Designing a minibinder against anhydro-N-acetylmuramic acid kinase

The surface that this minibinder covers on anhydro-N-acetylmuramic acid kinase from Myroides spans a helix bearing acidic and nonpolar side chains, several strands, and the loops around them. The binder, 81 residues long, meets it with its second and third helices, the loop before the second, and a short tail. All structures here are models, and every verdict on binding is a prediction drawn from the modeled interface, with nothing measured.

Target sequence: MTTIIETDRLIIRQITKEDAEGIYNLDSDERVVKYVGSMVITSMEEANEIIEFIQKQYADFGIGRWAIIKKDTQEFIGWCGFKLVENGLNGLREYLDLAYRFRFDAWGKGYATEAALACLDYAAKNFQQHPVFAVAEVENESSKRVLGKIGFHAAYTFDLDGVDHYWYMRE

Starting binder sequence: MFEELLNEMLDVLKEIYNSDEDSYKKVYKLSRVAKEYVKILEELKEEYKDDEEAKEELESAIKRVKRRFRIYAYDLVGMPQ

This is the structural model for those sequences.
Amino acid sequence: MTTIIETDRLIIRQITKEDAEGIYNLDSDERVVKYVGSMVITSMEEANEIIEFIQKQYADFGIGRWAIIKKDTQEFIGWCGFKLVENGLNGLREYLDLAYRFRFDAWGKGYATEAALACLDYAAKNFQQHPVFAVAEVENESSKRVLGKIGFHAAYTFDLDGVDHYWYMRE
Amino acid sequence: MFEELLNEMLDVLKEIYNSDEDSYKKVYKLSRVAKEYVKILEELKEEYKDDEEAKEELESAIKRVKRRFRIYAYDLVGMPQ
């Protein structure tokens, strides 16, 4: 497997079929998939389908959601990266939507901040044609803290199905 | 038995996905509608609990609704934690 980014504690690489158990453990946990629109998975077949879809995005756009591996344990602890949004909020097109998801026991250790900064640096060097934005629920204190640490600021609020969200912009 | 119902449910999800709304609004609407469809199919599964063939069809339909939503959501937006 080819490393895309190496940080102090993390290896960031494309998700492969070898990550299926990690994806299952991640996406079957209700605490992890609390974000809007997600439903937990209950089978390894669903985990494999997610991997295939993520891998298609690598082929289609050259950037996507990447596996986050701890160097010291070689454990898959989540993913971080981008979705290229083609028809976004307020008529915006073709921007990178920052996203990350970490297993519950990896929370509170700075991994999301470390991974996201590395992914942002990569995008700034290799995908300059696309601005980067993020979206988080106004009440999601954890995401607001991470987004602030990595240089985003809340530009305005908007409603999604009765839930207030911040649109985040980076300088 | 339930194929026509499932096809109508999937067609509604496809219509939402193809609408002119922004990707985030689509995902939230898809989530709400897909969750309601799963609820309906689970209620039907309980209604037909003594019919093993019907139960298997309904379990398959639930999986197909969930799969369709997941594919659309992954295609439309990032999935932030």

What happens when the binder takes the replacements D22E and M79P? D22 lies against the target's G88 and L89, while M79, in the tail, only grazes target residues around R65 and W79. Predicted binding is improved, and both replacements are carried forward. E22 keeps the same neighbors, whereas P79 settles against the target's I54, R65 and W79 and hydrogen bonds to R65 through its backbone. A stiffer, better seated tail may be the reason, though neither change is tested alone.

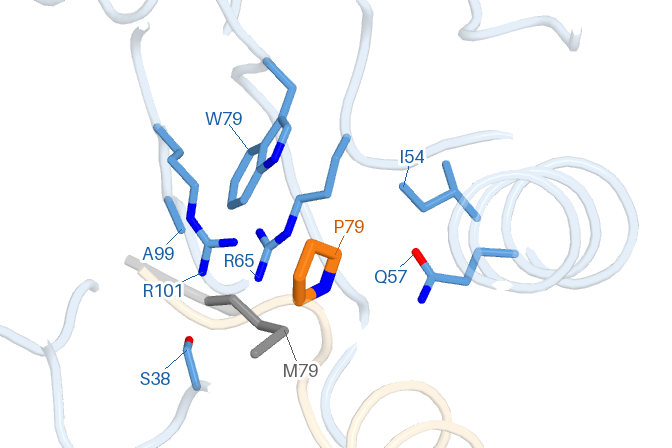
M79P is shown near target I54, R65 and W79, with the old side chain gray, the new one orange and target residues blue. In every panel, a dashed line is a polar contact in that particular model; the text goes by what most predictions agree on, which may be fewer bonds.

How does the best design so far respond to K25T and R70M? K25, on the second helix, rests against target L160, and R70, on the third, lies along target I50 and F53 while forming a salt bridge with E46. The design ranks far worse. T25 hardly reaches L160, and of R70's partners M70 keeps only I50. Methionine offers a long nonpolar chain but no charge, which probably suits this acidic helix poorly.

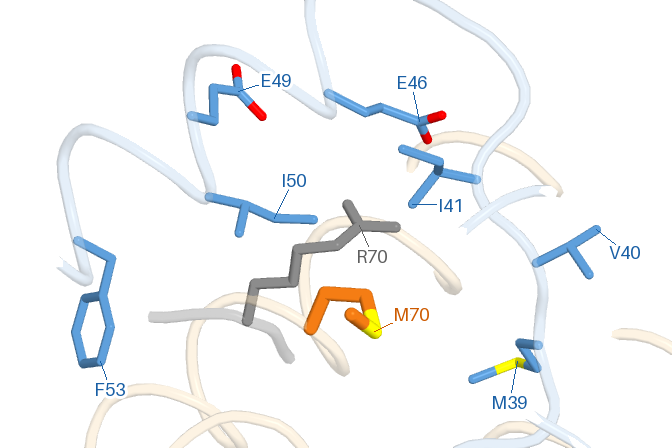
R70M is shown with target E46, E49, I50 and F53.

What about Y24E together with R70S? Y24, on the second helix, touches target L89, V135 and L160 and hydrogen bonds to D97, while R70 pairs with target E46. The combination is predicted to be strongly deleterious. E24 finds hydrogen bonds to target Y95 and the L89 backbone but leaves D97 and V135, and S70 scarcely reaches E46. An acid is a plausible misfit near D97, and serine seems too short to do arginine's work.

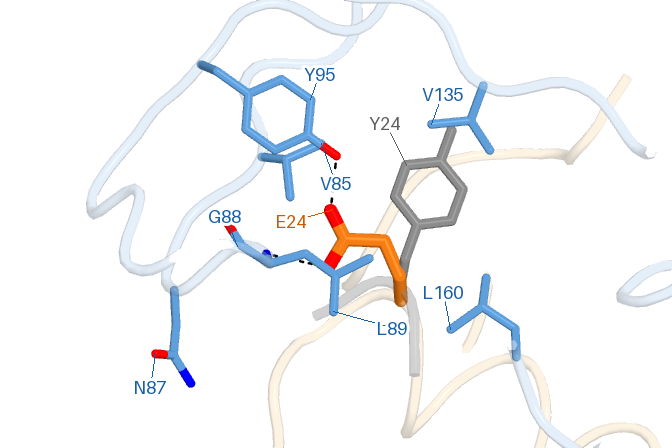
Y24E is shown with target L89, Y95, V135 and L160.

What follows from E22D, R32W and L76D? E22 sits against target G88 and L89, R32 on the second helix forms a salt bridge with target D161, and L76 on the third brushes target K83 and V85. This set is expected to reduce affinity greatly, and the model cannot place the binder reliably. Since the starting design docks with D22, suspicion falls on the loss of charge at 32 or the acid replacing leucine at 76.

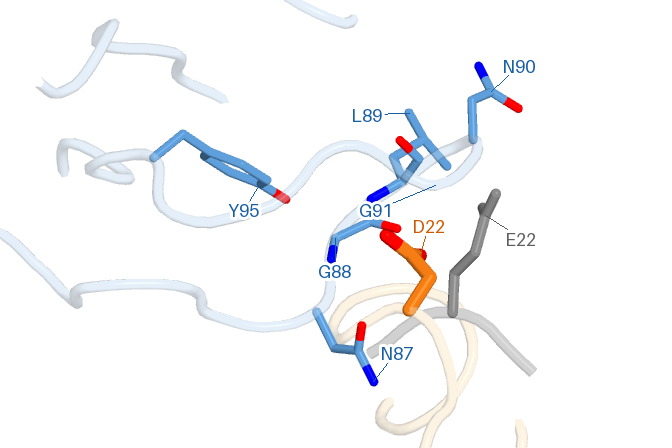
E22D is shown with target N87, G88 and L89.

How do E21T, V77D and P80Y fare? The backbone of loop residue E21 hydrogen bonds to target N87, V77 at the end of the third helix touches target V85 and bonds to R65, and P80 in the tail meets target G37 and R101. Predicted binding is reduced. T21 has no lasting partner and Y80 only skims the surface. D77 bonds to the target's N87 backbone but sits near E86, where repulsion between acids may add to the cost.

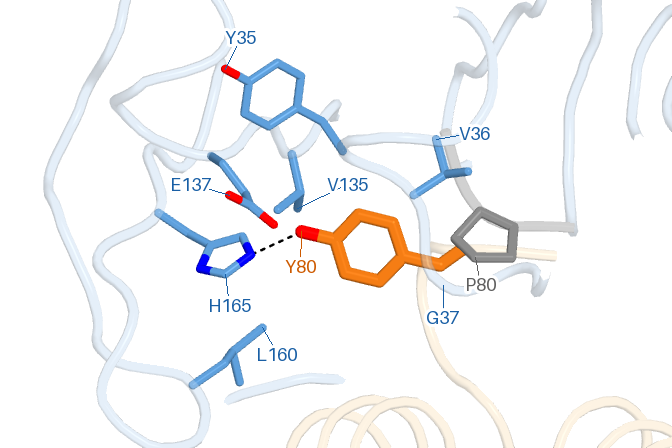
P80Y is shown with target Y35, V36, G37 and V135.

What is the effect of Y28H, L76P and Q81K? Y28, on the second helix, lies among target V36, G37, L160 and H165, hydrogen bonding to the last. L76 is at the fringe of the interface, and the terminal Q81 touches target Y100 and bonds to S143. The design ranks much worse, with no dependable binding mode. Histidine's smaller, more polar ring may cover the patch poorly, and proline could distort the end of the third helix.

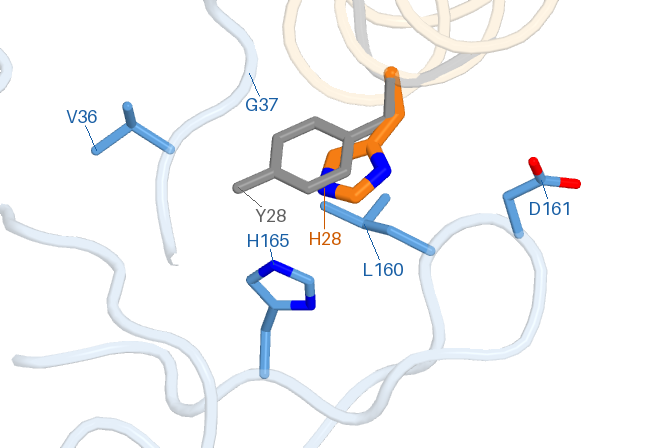
Y28H is shown with target V36, G37, L160 and H165.

Where do S23Y and Q81F lead? S23, at the start of the second helix, hydrogen bonds to the backbone of target E86 and N87, and Q81 bonds to target S143. The pair is predicted to be very harmful, and the binder's position becomes uncertain. A bulky ring may not fit where serine nestles against the loop, but contacts cannot separate that from the change in the tail.

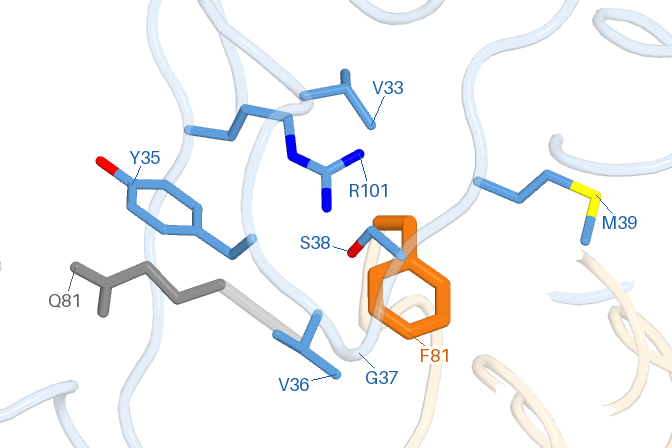
Q81F, laid onto the earlier design's pose, is shown with target V36, G37, M39 and R101.

What do S23T, R32Y and R70K do? The old residues hold, respectively, the target's backbone at E86 and N87, its D161, and its E46, I50 and F53. Predicted binding is sharply reduced, and no trustworthy complex emerges. Tyrosine cannot form the salt bridge to D161, threonine adds a branch close to the loop, and lysine keeps the charge without arginine's broad, flat tip. Any of these could contribute.

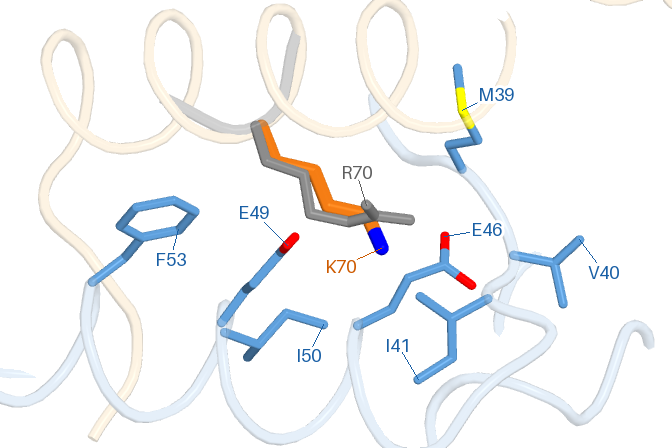
R70K, laid onto the earlier design's pose, is shown with target E46, E49, I50 and F53.

What comes of I71L and Y74A on the third helix? I71 touches target F53, while Y74 covers target I50, F53 and I54 and bonds to Q57 through its backbone. A large drop in affinity is expected. L71 still meets F53, but A74 gives up I50, I54 and Q57. Uncovering this nonpolar stretch of the target's helix is the likelier cause.

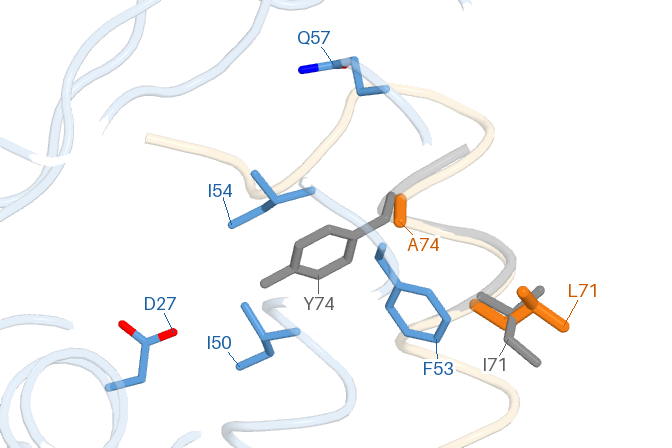
Y74A and I71L are shown with target I50, F53, I54 and Q57.

How does the tail respond to P79V and P80L? P79 sits against target I54, R65 and W79, and P80 against target G37. The design ranks worse. The tail takes a different path, with V79 touching target V36 and bonding to the Y100 backbone, and L80 reaching target L98, A99, Y100 and L147. These new contacts apparently fail to repay the loss of the prolines' original seating and rigidity.

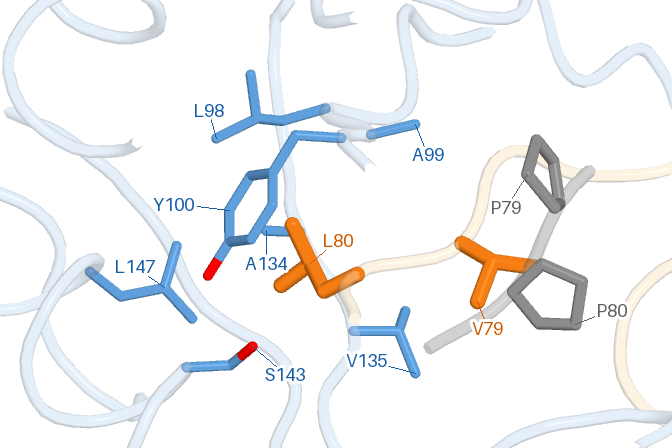
P80L and P79V, with the old binder laid onto the new pose, are shown with target L98, A99, Y100 and L147.

What about F69L with P80I? F69, on the third helix, leans on target M39, and P80 touches target G37 and bonds to R101 through its backbone. These replacements are predicted to be highly deleterious. L69 is nearly out of reach of M39, and I80 keeps the R101 bond but loses G37. Binder Y28 and K35 also lose contacts there, suggesting a looser hold on this whole target loop.

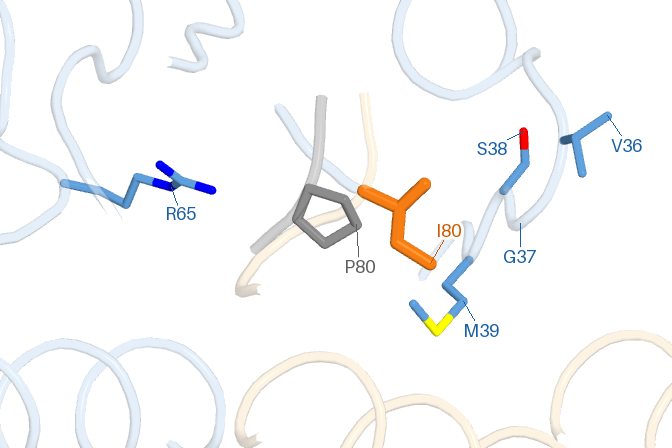
P80I is shown with target V36, G37, S38 and M39.

What results from V27F, K29E and K66E? On the second helix, V27 and K29 lie just within reach of target G37 and D161, respectively. K66, on the third, touches target M39, bonds to T42 and forms a salt bridge with E46. The set is expected to reduce affinity. The binder shifts, F27 reaches target V36, E29 makes no stable contact, and E66 retains only M39. Reversing positive charges near target acids probably outweighs the added ring.

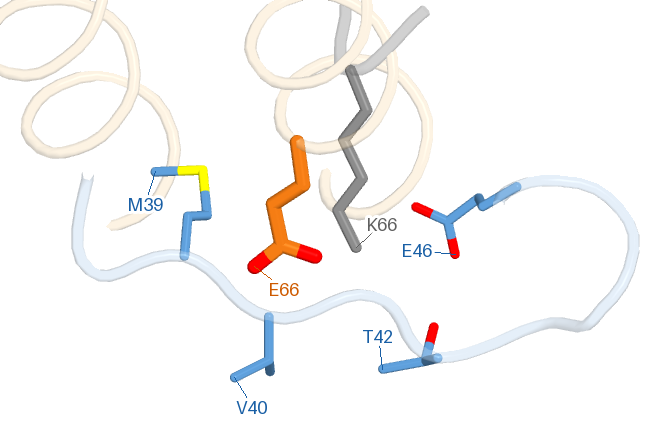
K66E is shown with target M39, T42 and E46.

How do K25M, A34D and K35E play out on the second helix? K25 touches target L160, A34 grazes target M39, and K35 lies against M39 while bonding to the backbone of target V36 and S38. The design ranks far worse, and the model settles on no convincing placement. Glutamate cannot donate hydrogen bonds to backbone carbonyls as lysine can, and new acids beside nonpolar M39 may be unwelcome.

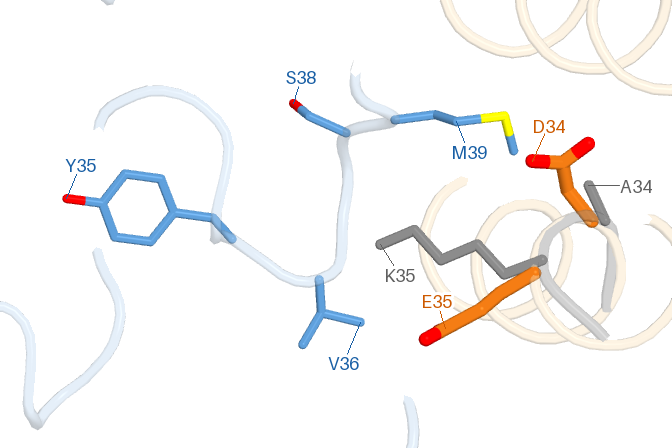
K35E and A34D, laid onto the earlier design's pose, are shown with target V36, S38 and M39.

What is the effect of E22M, K25R and Y28F? E22 touches target G88 and L89, K25 touches target L160, and Y28 covers target V36, G37, L160 and H165, with a hydrogen bond to H165. The combination is expected to enhance affinity, and it becomes the best design so far. M22 extends to target F158 and W167, and R25 adds a bond to the target's D159 backbone. F28 keeps the ring's neighbors without the hydrogen bond. Broader nonpolar contact and arginine's reach are plausible reasons, but the credit cannot be divided.

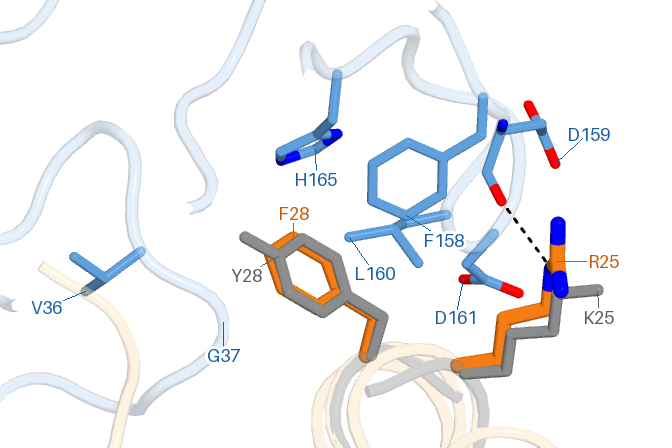
Y28F and K25R are shown with target V36, G37, D159, L160 and H165.

What happens with F69I, Y74A and G78D? F69 rests against target M39, Y74 covers target I50, F53 and I54, and G78 at the base of the tail lightly touches target R65 and its neighbors. Predicted binding is greatly reduced. D78 gains a salt bridge with R65, but I69 hardly meets M39, and A74 again leaves I50 and I54. The new charge pair seems unable to make up for the missing rings.

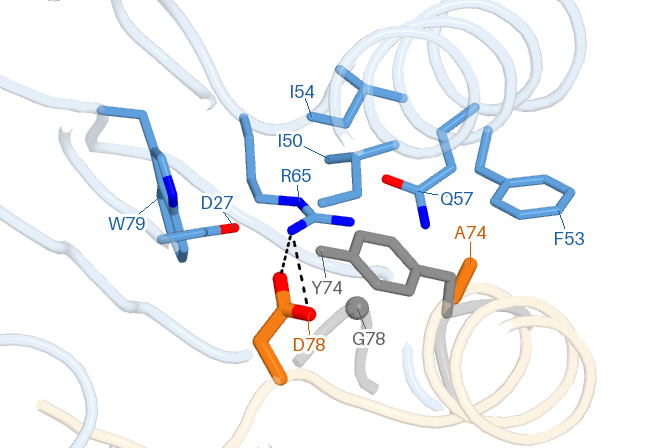
Y74A and G78D are shown with target I50, F53, I54 and R65.

The best design overall differs from the start by D22M, K25R, Y28F and M79P. It ranks far better than the start, and its interface is predicted with confidence.

Final binder sequence: MFEELLNEMLDVLKEIYNSDEMSYRKVFKLSRVAKEYVKILEELKEEYKDDEEAKEELESAIKRVKRRFRIYAYDLVGPPQ

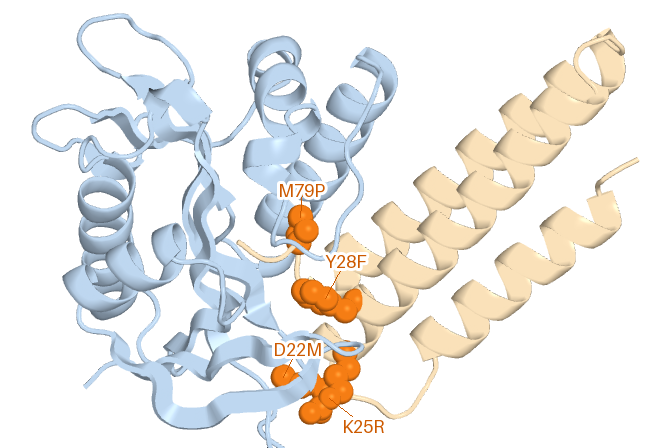
The whole final complex is shown, with the target pale blue, the binder pale orange and side chains that differ from the start as orange spheres.

What does this target want from a binder? Because the replacements come in groups, each position's role is an inference. The predictions favor aromatic rings at binder position 74 over target I50, F53 and I54, at 69 beside M39, at 24 near D97 and V135, and at 28 between V36 and L160, where a hydroxyl appears dispensable. They favor methionine at 22, reaching target F158 and W167, and a small serine at 23 against the N87 loop.

They also favor positive side chains: binder R70 and K66 facing target E46, R32 facing D161, and R25 and K35 bonding to the target's backbone. In the tail, they prefer prolines at 79 and 80. The changes to avoid, on these predictions, are shrinking the rings, removing those positive charges, and placing acids beside the target's own.